User: My nanobody covers a patch of strands and loops on Leuconostoc phosphate acetyltransferase. What holds it there?

Target: MTKKELFNLMTTYNSRSASLKFYDMADRYILTIGDHHFDLNDHTAENLIVDLKDNTFATITDHNGHKSAKITK

Starting nanobody: QVQLQESGGGLVQAGGSLRLSCAASGRTDSILEMGWFRQAPGKEREFVAAILWLFGYTNYADSVKGRFTISRDNAKNTVYLQMNSLKPEDTAVYYCAAPVEDPRGKYTYYWGQGTQVTVSS

Structure prediction before any mutation:
């Protein structure tokens, strides 16, 4: 997923924030946009994190080798 | 702090069923997911099943898929493990677990005391 695709979804769901988080026991990434949530595979989630890197609207946090992101536009 | 209390363990014949419960108390608003691990004598602790607290997504170890079902009751802060078609290989101490994220993003695992499940031939 690209940051452009993310912003399109945030506009679609009328949300100014989004969160991508890895869950250890469930072994999955969940993208949350408002009241909506999406199960992302590792490739899709990791590509989004790379695309968000070094942007002021995104905060990246590392959790034991998996990264999480918070986005505010 | 989070406290986890398991119940429902016991002795059951092969092919039988058992339901485990894990009640969470304390700062339960910090729980992200809950699940079960098990440890047989002389073996390492292994993952069994988990459920995401808010979204209900589940994950199962391959060895229990199709036989075990994890569920939750949000109102009671409790997760359940329904174990069907039990085999002697399922004999273990079953531990409830919950990772909790602190404000800095570090995970701390909280564990229950364990409940013994014994499956006889």
């Amino acid at each position: 997923m690209t940051k452009k695709e993310l912003f399109n979804l945030m506009t679609t769901y009328n949300s100014r924030s989004a969160s991508l988080k890895f869950y250890d026991m469930a072994d999955r990434y969940i993208l949350t946009i408002g009241d909506h949530h999406f199960d992302l595979n590792d490739h899709t989630a990791e590509n989004l994190i790379v695309d968000l890197k070094d942007n002021t609207f995104a905060t990246i946090t590392d959790h034991n080798g998996h990264k999480s992101a918070k986005i505010t536009k | 702090q989070v406290q986890l209390q398991e119940s429902g363990g016991g002795l059951v014949q092969a092919g039988g069923s058992l339901r485990l419960s894990c009640a969470a108390s304390g700062r339960t608003d910090s729980i992200l997911e809950m699940g079960w691990f098990r440890q047989a004598p002389g073996k390492e602790r292994e993952f069994v099943a988990a459920i995401l607290w808010l979204f209900g997504y589940t994950n199962y170890a391959d060895s229990v898929k199709g036989r075990f079902t994890i569920s939750r009751d949000n109102a009671k802060n409790t997760v359940y493990l329904q174990m069907n078609s039990l085999k002697p290989e399922d004999t273990a101490v079953y531990y409830c677990a919950a990772p909790v994220e602190d404000p800095r993003g570090k995970y701390t695992y909280y564990w229950g005391q364990g409940t013994q499940v014994t499956v006889s031939s």

Advisor: Every structure and outcome here is a computed prediction rather than a measurement. Numbering each chain sequentially, target Met25 nestles among binder Phe37, Phe47, Ala50, Pro99 and Tyr109. The binder's CDR2 loop covers target Ile30 and His37, while CDR3 reaches target Lys21 and Asp24.

User: The first mutant puts arginine in place of Gly35, which grazes target Met25, and tryptophan in place of Glu101, which salt-bridges target Lys21 and hydrogen-bonds to His63. How does it stack up against the start?

Advisor: Far behind in predicted binding. No reliable pose emerges, so crowding by arginine and a lost salt bridge are only possible explanations.

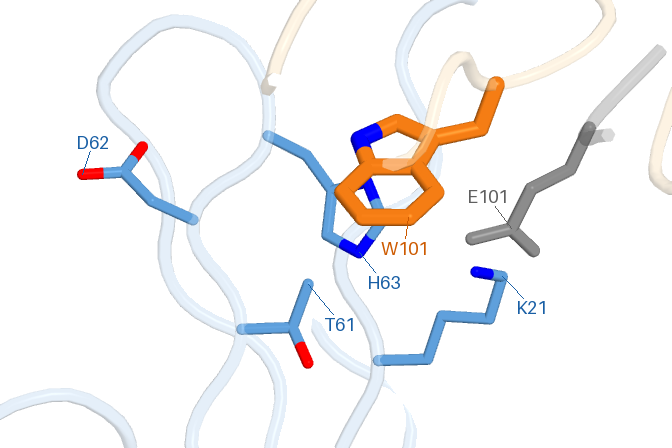
Tryptophan in place of Glu101, overlaid on the earlier pose, with the old side chain gray, the new orange, and target residues including Lys21 and His63 blue. Here and below, any dashes link polar atoms that lie close in one sampled model; the description keeps to bonds found in a majority of the models.

User: Binder Glu33 packs against target Tyr23, Asp24 and Met25 and hydrogen-bonds to the backbone there; Gly105's backbone bonds to target His63. Does aspartate in place of Glu33, with tyrosine in place of Gly105, bind more tightly?

Advisor: No, less tightly, by prediction. Aspartate keeps the hydrogen bonds but stops packing against Asp24, and tyrosine loses the His63 bond. Either loss could matter.

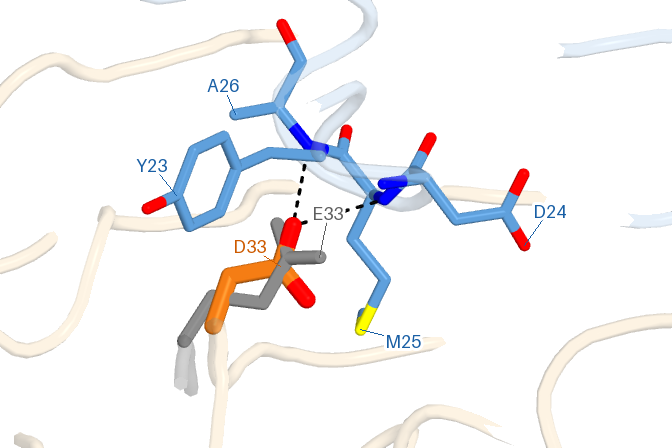
Aspartate in place of Glu33, beside target Tyr23 through Ala26.

User: I need something at least as good as the start. Does tyrosine in place of Leu32, against target Lys21 and Tyr23, with aspartate in place of Pro99, against target Met25, clear that bar?

Advisor: No, it is predicted to fall short. Tyrosine keeps leucine's contacts, but aspartate brings negative charge near target Asp24, probably repelling it.

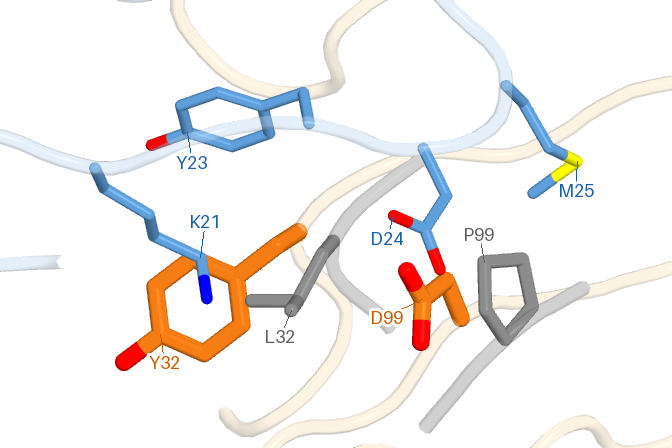
Tyrosine in place of Leu32 and aspartate in place of Pro99, near target Tyr23 and Asp24.

User: In CDR2, Leu52 touches target Tyr23, Ala26 and Ile30, and Phe55 touches target Ile30 and His37. How does isoleucine in place of Leu52, with tryptophan in place of Phe55, compare?

Advisor: Ahead in predicted binding, making it the best design so far; both swaps carry forward. Isoleucine additionally reaches target Arg28 and tryptophan target Thr32. Broader packing across the strands may explain the gain, though neither swap is tested alone.

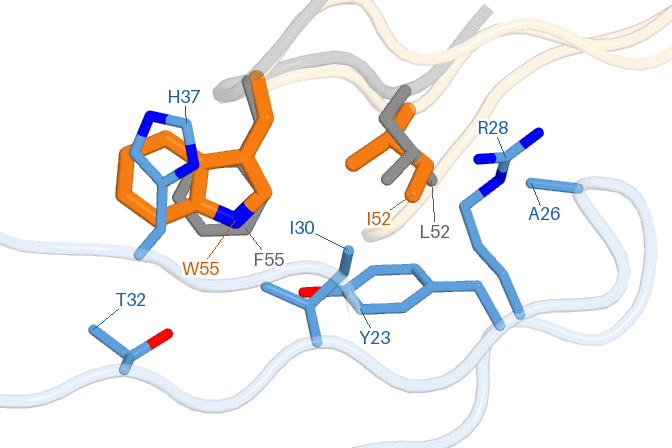
Isoleucine in place of Leu52 and tryptophan in place of Phe55, with target Arg28, Ile30 and Thr32.

User: Next comes serine in place of Gly35, at the edge of target Met25, and tryptophan in place of Tyr109, which touches Met25 and hydrogen-bonds to target Asp24. Is binding tighter than in that new design?

Advisor: No, it is computed to be weaker. Both touch Met25, but the Asp24 bond disappears, and binder Tyr107 releases target Phe22 and Asp24. CDR3 seems to sit less well.

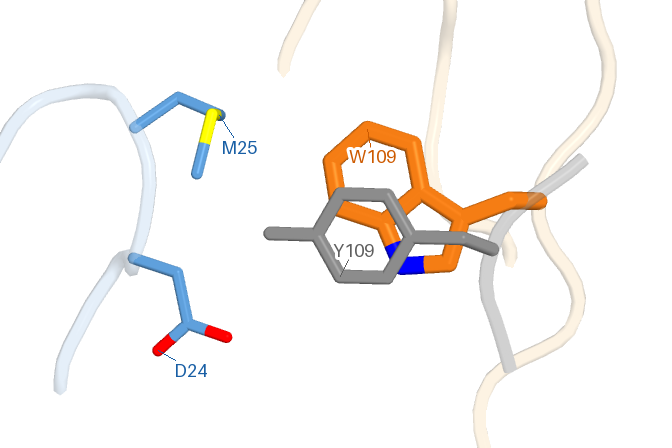
Tryptophan in place of Tyr109, beside target Asp24 and Met25.

User: Binder Tyr57 lies across target Arg28, Ile30, His37 and Asp39, hydrogen-bonding to His37. Binder Tyr107 bonds to target Phe22's backbone and touches Asp24 and His63. Does tryptophan in place of Tyr57, with glutamate in place of Tyr107, at least keep pace?

Advisor: No, predicted binding falls short. Tryptophan preserves the contacts, so suspicion falls on glutamate, which loses the Phe22 bond and sets a like charge beside Asp24.

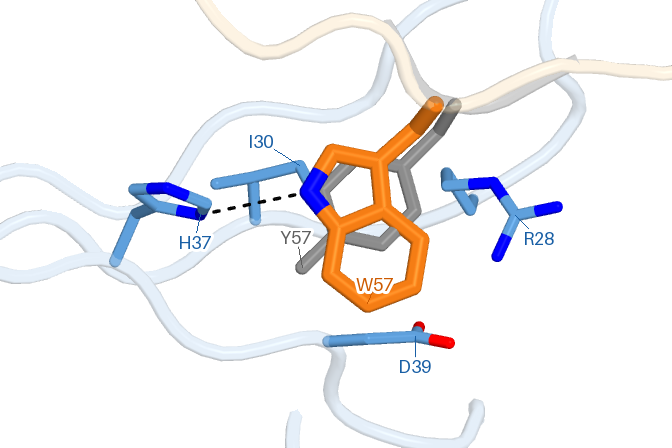
Tryptophan in place of Tyr57, with target Arg28, Ile30, His37 and Asp39.

User: Binder Asn59 bonds to target Met25's backbone and touches Ala26, while Arg104 only brushes target Thr61. Where does threonine in place of Asn59, with leucine in place of Arg104, stand?

Advisor: Roughly level in predicted binding, so neither is kept. Threonine bonds instead to target Arg28 and Ala26's backbone, perhaps an even trade. Leucine finds no lasting partner.

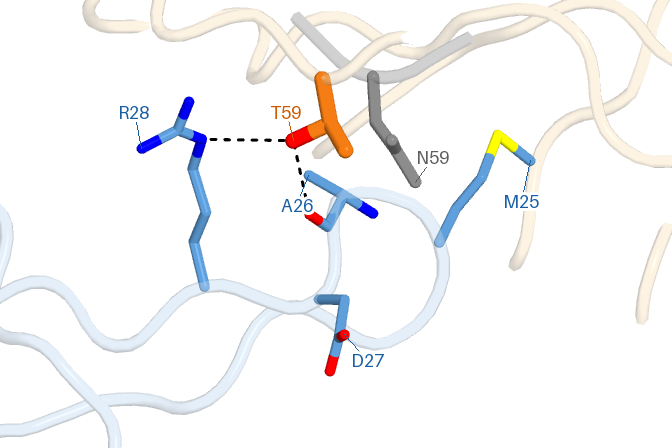
Threonine in place of Asn59, beside target Met25 through Arg28.

User: Does asparagine in place of Pro99, against target Met25, with arginine in place of Tyr107, against target Phe22, Asp24 and His63, tighten binding?

Advisor: Yes, it is predicted to bind more tightly, and both swaps join the best design so far. Asparagine hydrogen-bonds to Asp24, while arginine salt-bridges it and keeps the Phe22 and His63 contacts. A donor and a positive charge plausibly suit this acid where negative charges did not.

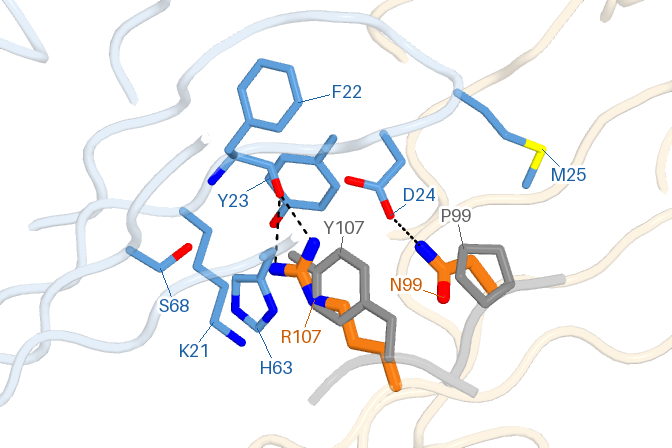
Asparagine in place of Pro99 and arginine in place of Tyr107, around target Phe22, Asp24 and His63.

User: Take valine in place of Met34, which skims target Met25, and arginine in place of Tyr57, which spans target Arg28, Ile30, His37 and Asp39. Does that meet the new bar?

Advisor: Yes, it is a predicted match, though not adopted. Valine remains peripheral. Arginine keeps the His37 bond and salt-bridges Asp39, possibly offsetting repulsion from Arg28.

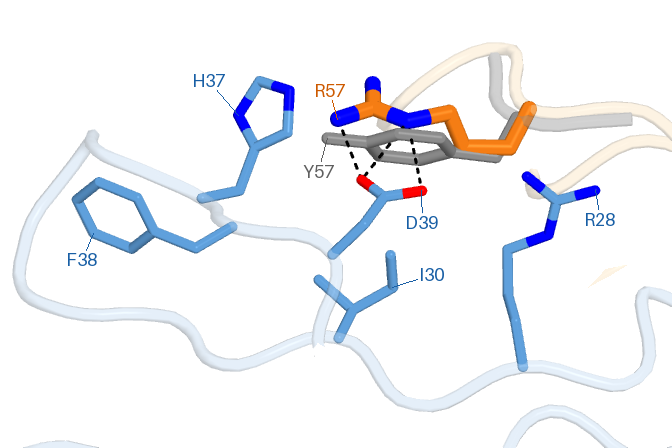
Arginine in place of Tyr57, with target Arg28, His37 and Asp39.

User: Binder Ile52 and Tyr57 both touch target Arg28 and Ile30. How does valine in place of each stack up?

Advisor: About level, by prediction, and neither carries forward. Both valines retain Ile30 but cover less surface. Binder Trp55 may compensate by hydrogen-bonding to target Thr32 and reaching Asp35 and His36.

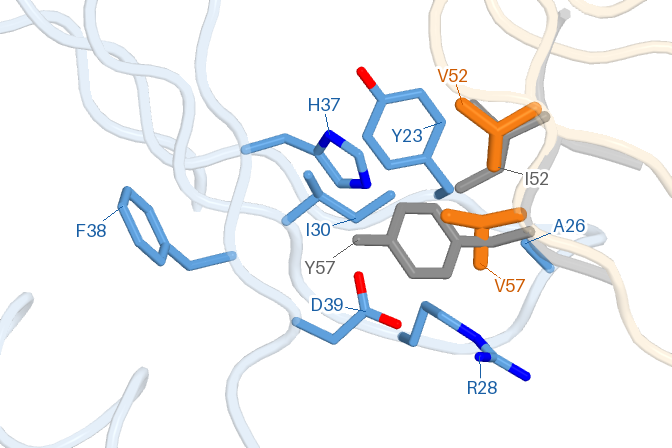
Valine in place of both Ile52 and Tyr57, near target Tyr23, Arg28 and Ile30.

User: Does arginine in place of Tyr57, over target His37 and Asp39, bind more tightly alongside leucine in place of Arg107, the partner of target Phe22 and Asp24?

Advisor: No, weaker binding is expected. Arginine again pairs with Asp39, but leucine touches only target His63. Since the same swap at 57 was tolerated earlier, losing the Asp24 salt bridge and Phe22 bond is the likelier cause.

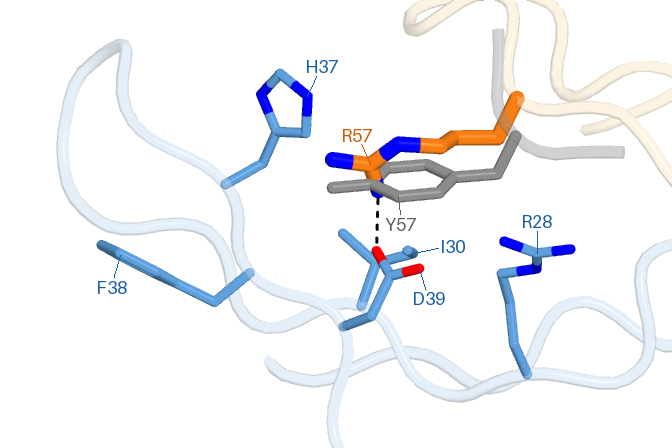
Arginine in place of Tyr57, near target Arg28, Ile30 and Asp39.

User: Consider threonine in place of Tyr57, which covers target Ile30 and His37, and isoleucine in place of Asn59, which bonds to target Met25's backbone. Is that at least as good?

Advisor: No, it is predicted to fall far short. Threonine hardly reaches His37, isoleucine merely rests on target Ala26, and binder Ile52 and Thr58 let go of target Arg28. CDR2 appears to loosen broadly.

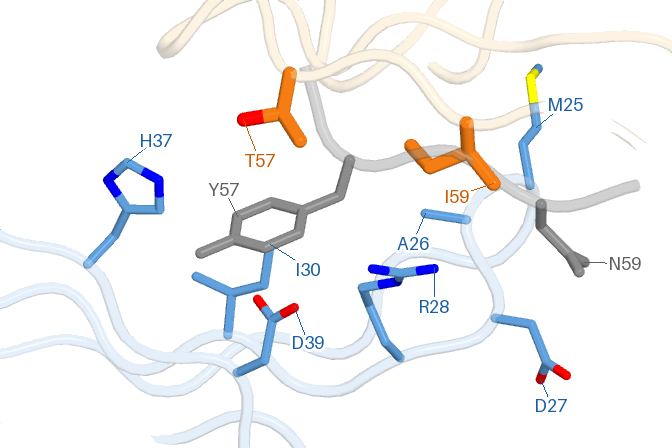
Threonine in place of Tyr57 and isoleucine in place of Asn59, with target Met25, Ala26 and His37.

User: How does arginine in place of Tyr57, on that same target patch, fare with threonine in place of Arg107, which holds target Phe22 and Asp24?

Advisor: Behind the best design so far in modelled binding. Arginine bridges to target Asp39 and threonine bonds to target His63, but that apparently cannot replace the lost Phe22 and Asp24 interactions.

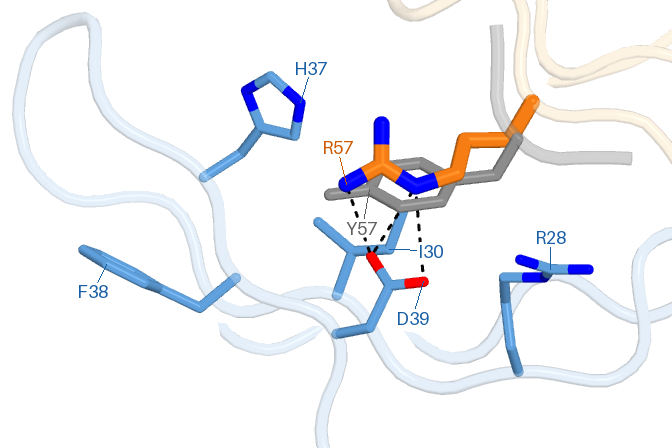
Arginine in place of Tyr57, beside target His37, Phe38 and Asp39.

User: Binder Ile52 sits among target Tyr23, Ala26, Arg28 and Ile30. Does phenylalanine in place of Ile52, with lysine in place of Tyr57, target His37's partner, grip more tightly?

Advisor: No, far less tightly, by prediction. Phenylalanine touches the same residues, and lysine pairs with target Asp39 while nearing the positive Arg28. Binder Thr58 and Asn59 lose their original hydrogen bonds, suggesting that the bulky ring displaces CDR2.

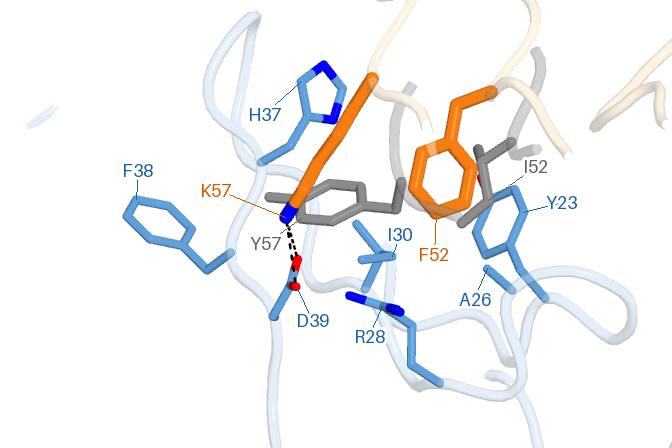
Phenylalanine in place of Ile52 and lysine in place of Tyr57, with target Tyr23, Arg28 and Asp39.

User: Does valine in place of Trp55, against target Thr32 and His37, with leucine in place of Arg107, bonded to target Phe22 and Asp24, clear the bar?

Advisor: No, computed binding falls short. Valine retains only His37, leucine forfeits both bonds, and binder Tyr57 loses His37. Either loop could be responsible.

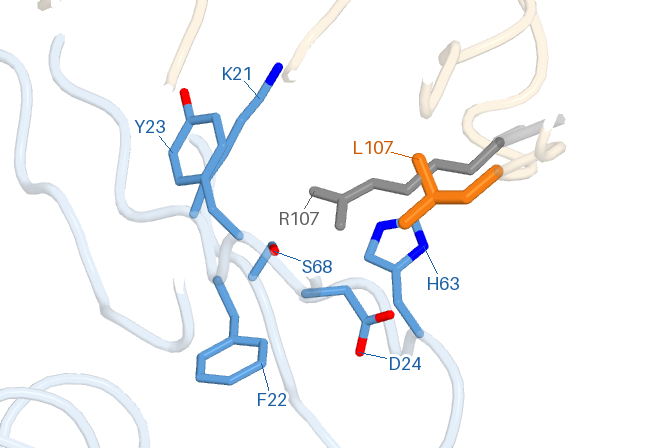
Leucine in place of Arg107, near target Phe22, Asp24 and His63.

User: Binder Thr58 bonds through its backbone to target Arg28, and Glu101 salt-bridges target Lys21. How does methionine in place of Thr58, with asparagine in place of Glu101, compare?

Advisor: It trails in predicted binding. Methionine keeps the backbone bond, whereas asparagine makes no stable contact, pointing to the missing salt bridge.

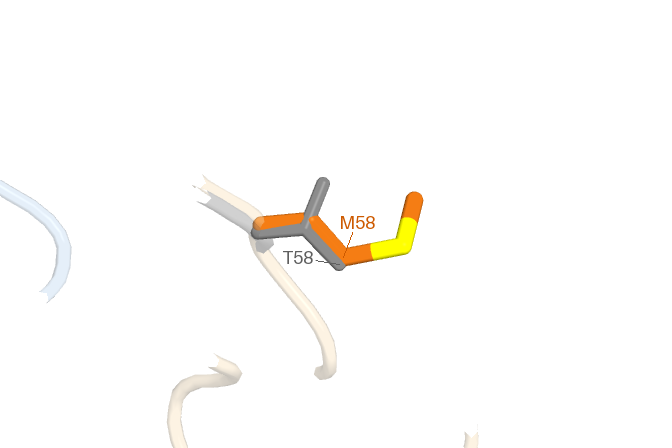
Methionine in place of Thr58, with no target residue near enough to draw.

User: Is binding tighter with lysine in place of Ile52, against target Tyr23 and Ile30, and proline in place of Ala97, which grazes target Met25?

Advisor: No, it is predicted to be far weaker. There is no dependable pose to explain why; a buried charge or a backbone strained by proline might contribute.

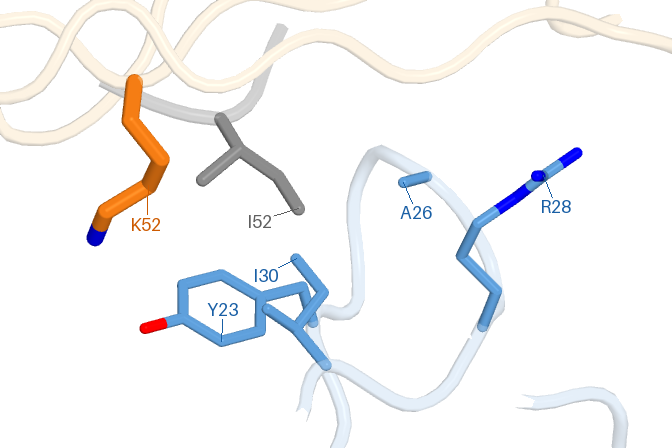
Lysine in place of Ile52, with target Tyr23, Ala26, Arg28 and Ile30.

User: Does phenylalanine in place of Trp55, on target Thr32 and His37, with arginine in place of Ala97, just reaching target Met25, measure up?

Advisor: Yes, it matches in predicted binding, without being kept. Phenylalanine touches target Ile30 and His37, and arginine lies against Met25. Either aromatic ring seems workable at 55.

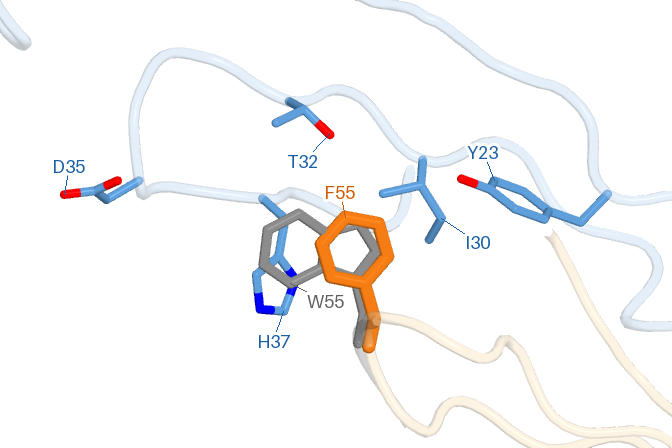
Phenylalanine in place of Trp55, beside target Ile30, Thr32 and His37.

User: How about glycine in place of Ala50, against target Met25, with lysine in place of Tyr57, bonded to target His37?

Advisor: Roughly level in expected binding, so nothing changes. Glycine largely leaves Met25, while lysine lies along target Arg28 and Ile30 and salt-bridges Asp39. Binder Arg107 loses its salt bridge, but Trp55 gains target Tyr23 and a His37 hydrogen bond, perhaps compensating.

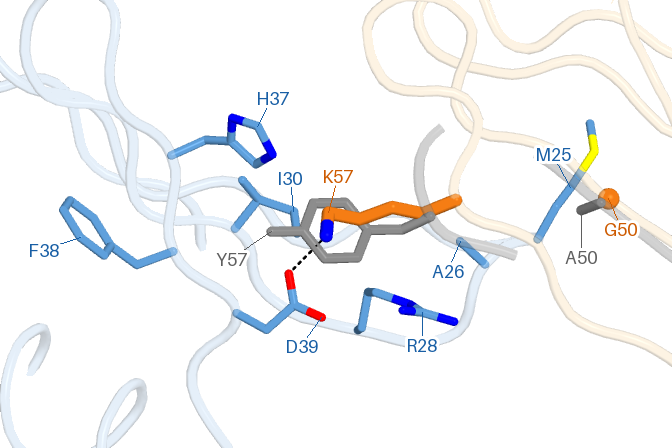
Glycine in place of Ala50 and lysine in place of Tyr57, with target Met25, Arg28 and Asp39.

User: Which design is best overall?

Advisor: The one with isoleucine in place of Leu52, tryptophan in place of Phe55, asparagine in place of Pro99 and arginine in place of Tyr107. Its predicted binding is far better than the start's, with moderate confidence in the interface.

Final nanobody: QVQLQESGGGLVQAGGSLRLSCAASGRTDSILEMGWFRQAPGKEREFVAAIIWLWGYTNYADSVKGRFTISRDNAKNTVYLQMNSLKPEDTAVYYCAANVEDPRGKRTYYWGQGTQVTVSS

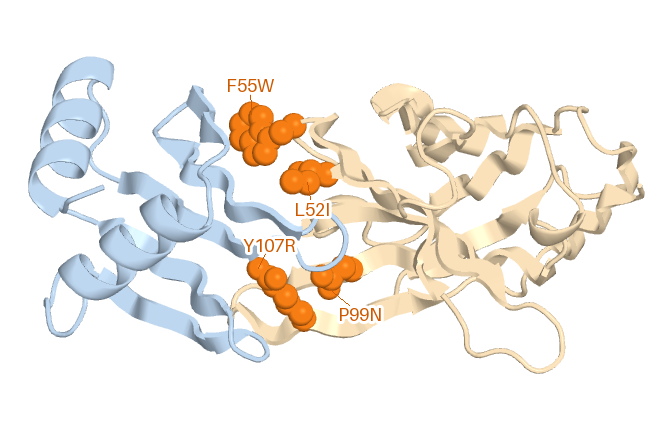
The final complex, target pale blue and binder pale orange, with side chains changed from the start as orange spheres.

User: What does this target want from a binder?

Advisor: The predictions favor enclosing target Met25 with binder Phe37, Phe47, Ala50 and Tyr109, while binder Glu33 and a small polar residue at 59 hydrogen-bond to that loop's backbone. They also favor complementary partners for its charges: binder Asn99 and Arg107 for target Asp24, and binder Glu101 for target Lys21.

Over the strands, they favor a compact, branched hydrophobic residue at binder position 52 and an aromatic one at 55. Position 57 is more forgiving, accepting arginine, lysine or valine in some combinations.

Because swaps come in pairs, individual lessons remain inferences. The predictions argue against acids at binder 99 or 107, leucine or threonine at 107, bulk or charge at 52, removing Glu101, and giving up the hydrogen bonds at 57 and 59 together.